Fitting a minibinder to a corrinoid adenosyltransferase

The site on this corrinoid adenosyltransferase from Chloroflexota poses a mixed chemical problem. Its helices display greasy and aromatic side chains alongside acids and bases, so a binder has to cover nonpolar surface while leaving nearby charges with water or a partner. Our candidate is a helical minibinder of 68 residues. Every structure and outcome here is a computer prediction, untested in the lab.

Target sequence: MSPFYTKTGDDGTTGLLGNRRVDKSDLQIEVLGTLDELSASLGMARSLCIDPVKEDIKTIQVRIYEIMSEVAATPENIDRFSKINDACLMSLEDIIERYTEITKIPNEFILPGDTTSSAAISVARTISRRAERRLVELGKREKDFRGILVQYLNRLSSFLYILELHVLQGQASGDLSLAKKKEK

Starting binder: DDDEELERVLATVRALIDIFFGPNPEERDELQERLYRELRETEDSENRADLAADFLEFVFDRRFSSLN

The binder meets the site with helices 1 and 3. Each mutant is built on the current lead, the best design so far, and compared with it. Substitutions always belong to the binder, and they come in pairs, which limits what we can pin on either one.

We begin with R8E+D61P. R8 in helix 1 has no stable partner, while D61 in helix 3 hydrogen-bonds to target Y65. Would you expect this pair to help the binder engage? Prediction: no, it should hinder engagement severely. The model cannot place the mutant reliably. Proline lacks a backbone NH and may distort helix 3, though the charge reversal could also contribute.

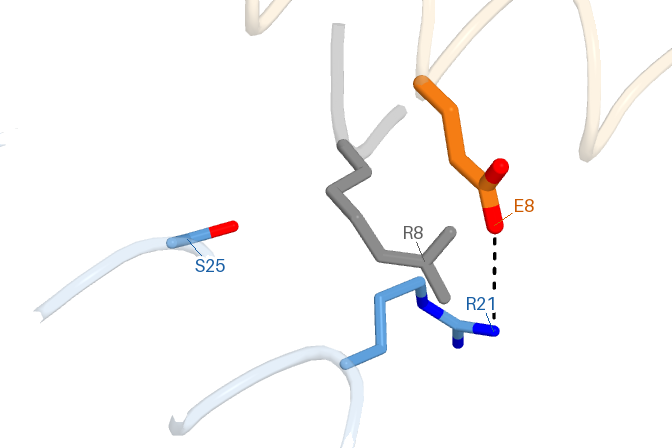
R8E near target R21 and S25, with the old side chain in gray, the new one in orange and target residues in blue. The close-ups each come from a single predicted structure, whose polar contacts are dashed; a bond that most other predictions lack is treated as absent in the text.

In E57I+L67Y, both sites are in helix 3. E57 forms a salt bridge with target R80 and lies against F81, and L67 touches target V62. Is this bad news for binding? Prediction: yes, it is. The mutant's position is uncertain. Isoleucine cannot pair with arginine's charge, which is one plausible cost.

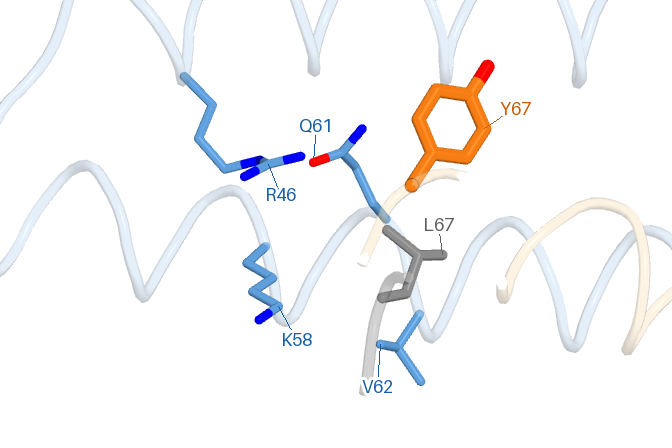
L67Y overlaid on the earlier pose, near target R46, K58, Q61 and V62.

Next is D50S+L56E, also in helix 3. D50 grazes target N77 and R80, while L56 nestles against target A72, A73 and F81. What does this do to affinity? Prediction: it lowers it. No dependable pose emerges. Glutamate would probably have to shed water against that nonpolar patch with little in return.

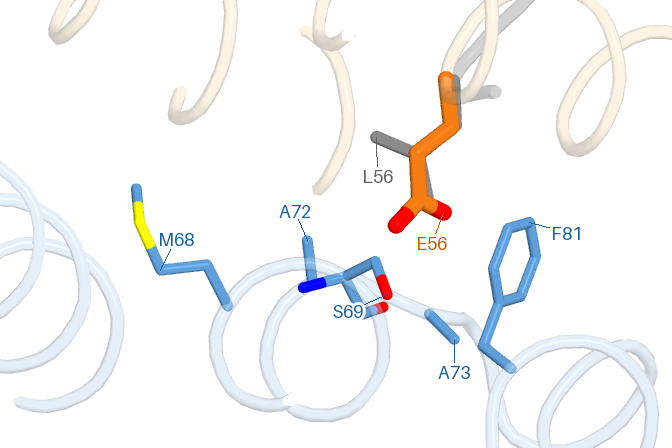
L56E among target M68, S69, A72, A73 and F81.

F20N+N68K replaces a helix 1 ring resting on target D36 and M68, plus the binder's terminal residue, which has no regular contact. Would it disrupt binding? Prediction: yes, binding is disrupted. The model is unsure where the binder sits. Small, polar asparagine seems a poor stand-in for a ring that covers methionine.

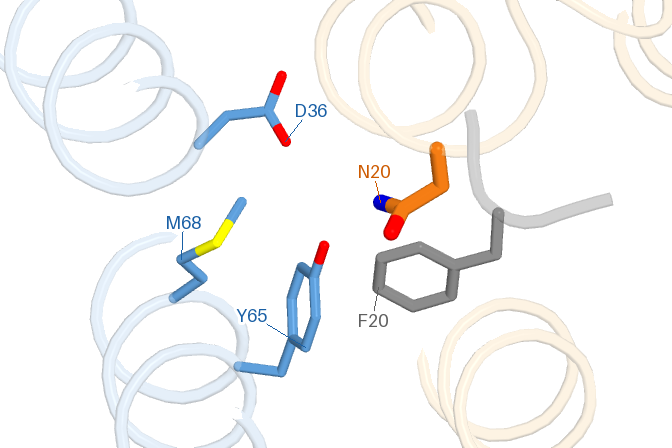
F20N beside target D36, Y65 and M68.

A53V+L67F enlarges two helix 3 residues: A53, which meets target N77 and F81, and L67, next to target V62. Should this help engagement? Prediction: no, it should hinder it. Without a trustworthy pose, the cause is open. Valine suits a helix less well than alanine, and either larger group might alter the fit.

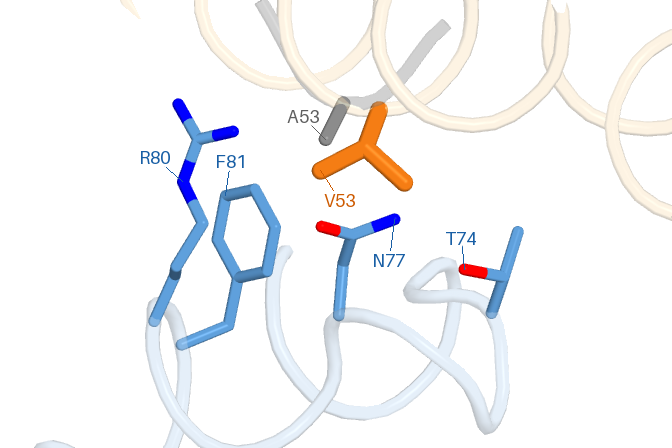
A53V overlaid on the earlier pose, near target T74, N77, R80 and F81.

In L16F+F64Q, helix 1's L16 starts out against target L32, and helix 3's F64 against target Y65 and M68. Is the pair bad news for the binder? Prediction: yes, binding suffers. The complex is too uncertain to read. Glutamine may give up useful nonpolar contact, or the new ring may fit poorly beside target L32.

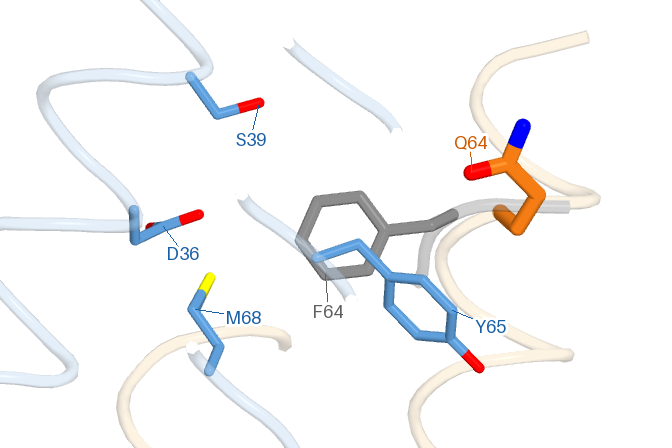
F64Q overlaid on the earlier pose, near target D36, S39, Y65 and M68.

E57D+F60L keeps the general chemistry of two residues but shrinks both. E57 pairs with target R80, and F60 in helix 3 spans target Y65, M68, S69 and A72. What happens to affinity? Prediction: it falls. The binder finds no convincing placement. Size may matter here, since aspartate has less reach than glutamate and leucine covers less than phenylalanine.

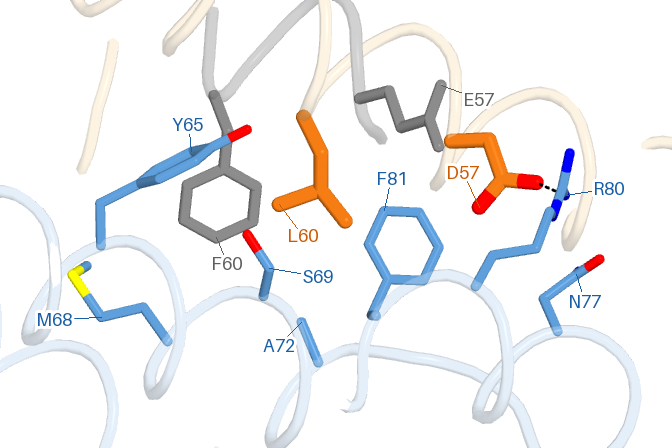
F60L and E57D with target Y65, M68, S69, A72, N77, R80 and F81.

V9F+S45T changes V9 in helix 1, which touches target loop residue T74, and S45, in a binder loop with no lasting target contact. Would this disrupt binding? Prediction: no, it greatly enhances binding, and the mutant becomes the current lead. F9 still meets target T74, T45 stays uninvolved, and binder A53 gains contact with target R80. The larger ring may cover the target's loop better, though its effect is not isolated.

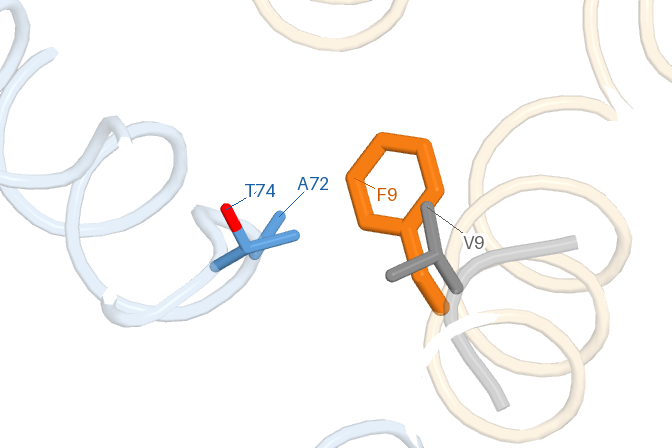
V9F beside target A72 and T74.

Now take A11Y+F64M. A11 in helix 1 only brushes target I29, and in the current lead F64 lies against target V62 and Y65. Would you expect this to help? Prediction: yes, it should, and both substitutions are carried forward. Y11 reaches target L17, S25 and I29, while M64 keeps the ring's partners. Tyrosine probably covers surface that alanine left open, while methionine remains suitably greasy.

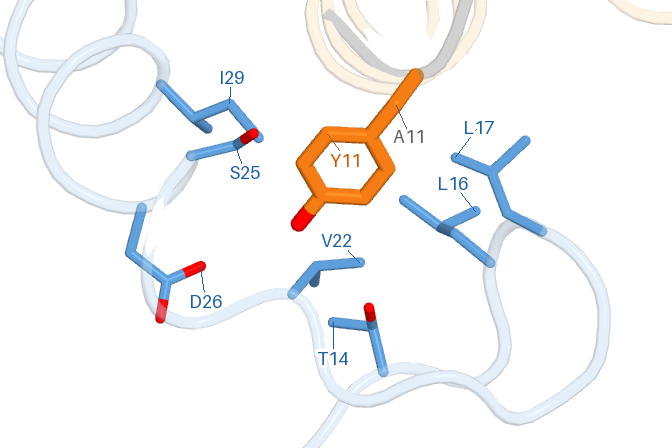
A11Y with the designs superimposed, near target T14, L16, L17, V22, S25, D26 and I29.

E7A+Y36H involves E7 in helix 1, which skims target R20, and Y36 in helix 2, which has no steady partner on the target. Is that bad news? Prediction: yes, binding weakens. Neither new residue holds a contact, and binder E5 now sits near the like-charged target E76. These small shifts do not clearly explain the loss.

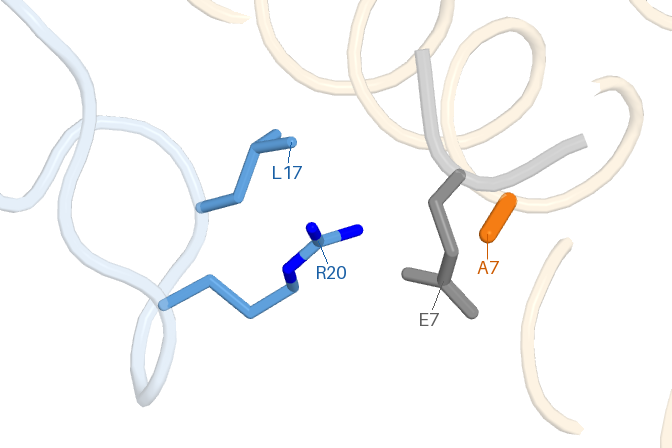
E7A near target L17 and R20.

In F60M+R63E, the ring being replaced covers target Y65, M68 and S69. R63, a turn along helix 3, salt-bridges to target D36 and both touches and hydrogen-bonds to Y65. What does the pair do to affinity? Prediction: it lowers it. M60 retains only Y65, and E63 keeps its Y65 contacts but puts an acid beside D36. Binder F9 gains target A72 as binder L56 loses target A73. Reduced coverage and charge repulsion are both likely costs.

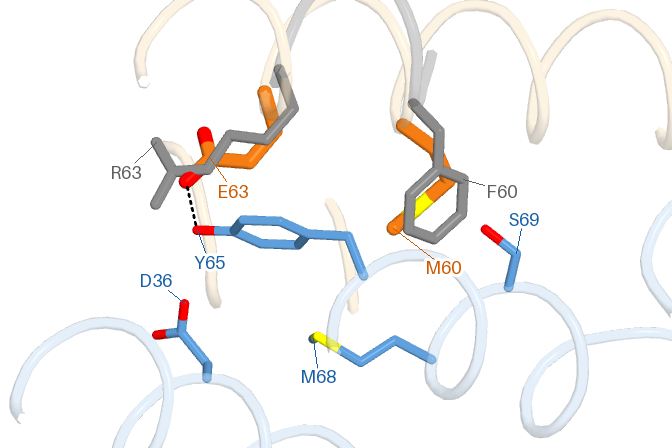
F60M and R63E with target D36, Y65, M68 and S69.

A53D+L67V alters A53, now against target N77, R80 and F81, and L67, now against target Y65. Would binding be disrupted? Prediction: yes, it would. D53 hydrogen-bonds to target T74 and N77 but loses R80, and V67 slips out of contact. Nearby, binder A49 meets target E76, binder D50 bonds to target N77, and binder E5 again approaches E76. The added hydrogen bonds may not repay the cost of taking aspartate out of water and shortening the leucine.

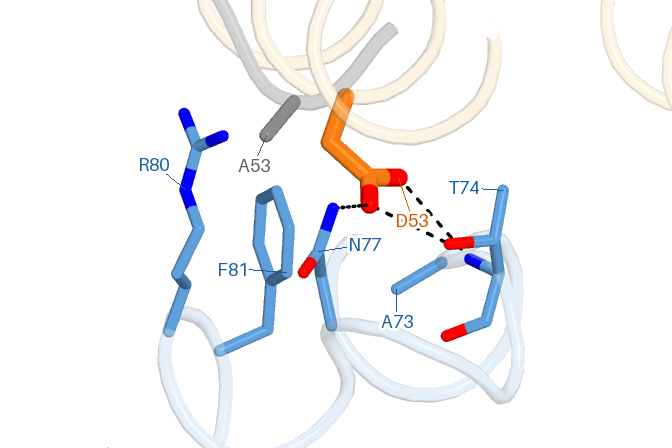
A53D among target A73, T74, N77, R80 and F81.

F9R+F20H swaps both phenylalanines of helix 1: F9 on target T74, and F20 on target D36, Y65 and M68. Should this help the binder engage? Prediction: no, it should hinder engagement badly. The model loses any firm placement. Both replacements are more polar, so the helix plausibly loses nonpolar anchors at either end of its contact face.

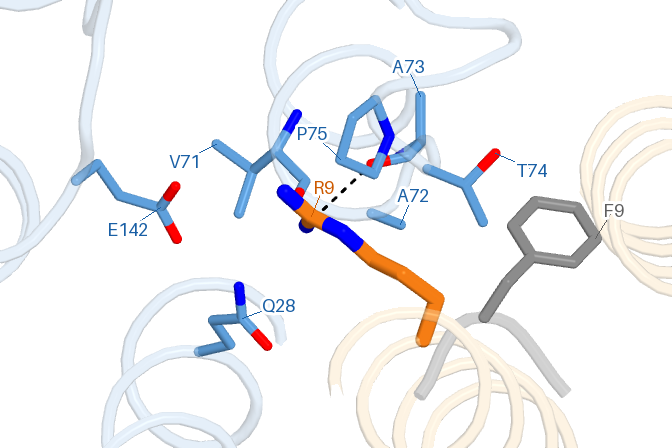
F9R near target Q28, V71, A72, A73, T74, P75 and E142.

T12I+D54Q concerns two polar contacts. T12 in helix 1 touches and hydrogen-bonds to target Q28, and D54 in helix 3 salt-bridges to target R80. Is this bad news for binding? Prediction: no, it is good news, and the mutant becomes the current lead. I12 fits against target S25, Q28 and A72, while Q54 has no persistent partner. Wider nonpolar contact seems to outweigh the lost bonds, perhaps because binder E57 still pairs with R80.

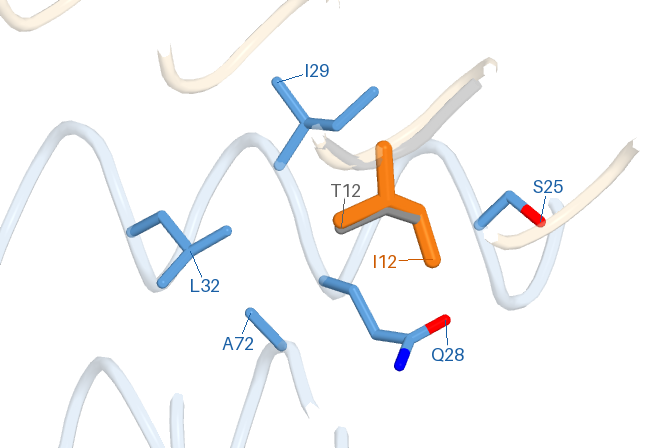
T12I among target S25, Q28, I29, L32 and A72.

E5R+L10V stays within helix 1, where E5 leans on target P75 and L10 has no regular target contact. What does it do to affinity? Prediction: it leaves it about the same, so the current lead stays. R5 keeps P75 and adds a salt bridge to target E76, and V10 remains out of contact. An ion pair open to water may be worth little, or valine may offset a gain.

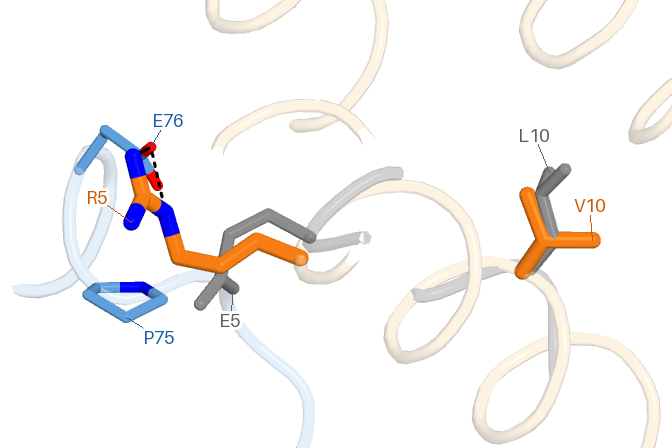
E5R and L10V with target P75 and E76.

R14A+F60M removes a helix 1 arginine with no stable target partner and the ring over target Y65, M68 and S69. Would this disrupt binding? Prediction: yes, binding is disrupted. A14 makes no contact and binder I12 gains target I29, but M60 again holds only Y65. Seeing the same lost coverage in both F60M mutants points toward the ring as the important piece.

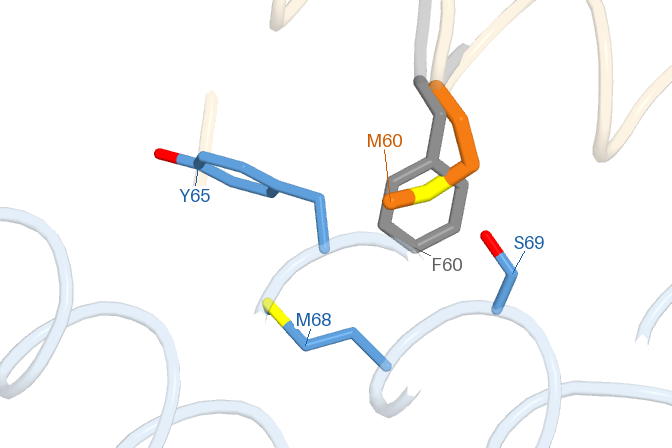
F60M beside target Y65, M68 and S69.

In L56F+E57K, L56 starts against target A72, A73 and F81, and E57 pairs with target R80 while touching F81. Would you expect this to help? Prediction: no, engagement should suffer heavily. No reliable arrangement is found. Lysine would face arginine with a like charge, and phenylalanine may be too bulky for leucine's place.

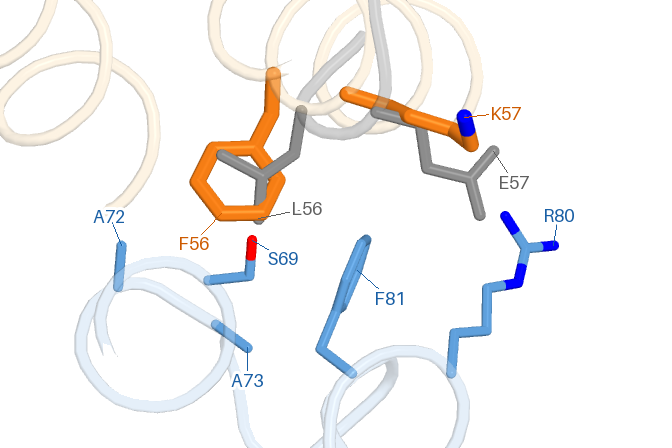
L56F and E57K with target S69, A72, A73, R80 and F81.

The best design overall carries V9F+A11Y+T12I+S45T+D54Q+F64M. It is predicted to bind far better than the starting binder, and its interface is modelled with confidence.

Final binder: DDDEELERFLYIVRALIDIFFGPNPEERDELQERLYRELRETEDTENRADLAAQFLEFVFDRRMSSLN

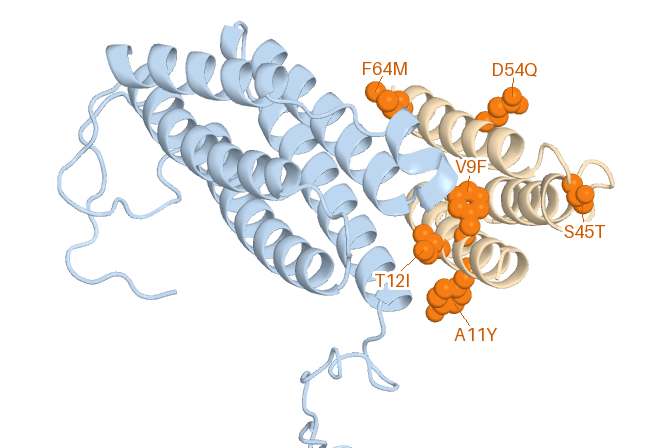
The final complex, with the target in pale blue, the binder in pale orange and side chains that differ from the start as orange spheres.

So what does this target want? Along binder helix 1, the predictions favor substantial, largely nonpolar side chains: F9 on target T74, Y11 over target S25 and I29 with a hydrogen bond to D26, and I12 against target S25, Q28 and A72. Binder L16 and I19 cover target L32, and F20 rests on target D36, Y65 and M68.

Along helix 3, they favor keeping a small A53 and an aliphatic L56 by target F81, an aromatic F60 over target Y65, M68 and S69, and greasy M64 and L67 against Y65. The charges to preserve are an acid at binder 57 for target R80 and a base at binder 63 for target D36, whereas the salt bridge from position 54 appears dispensable.

With the caution that every substitution had a partner, the predictions argue against proline within helix 3, polar replacements for the nonpolar anchors, a smaller residue at 60, and like charges facing target R80 or D36. In these models, an extra hydrogen bond or salt bridge is no guarantee of tighter binding.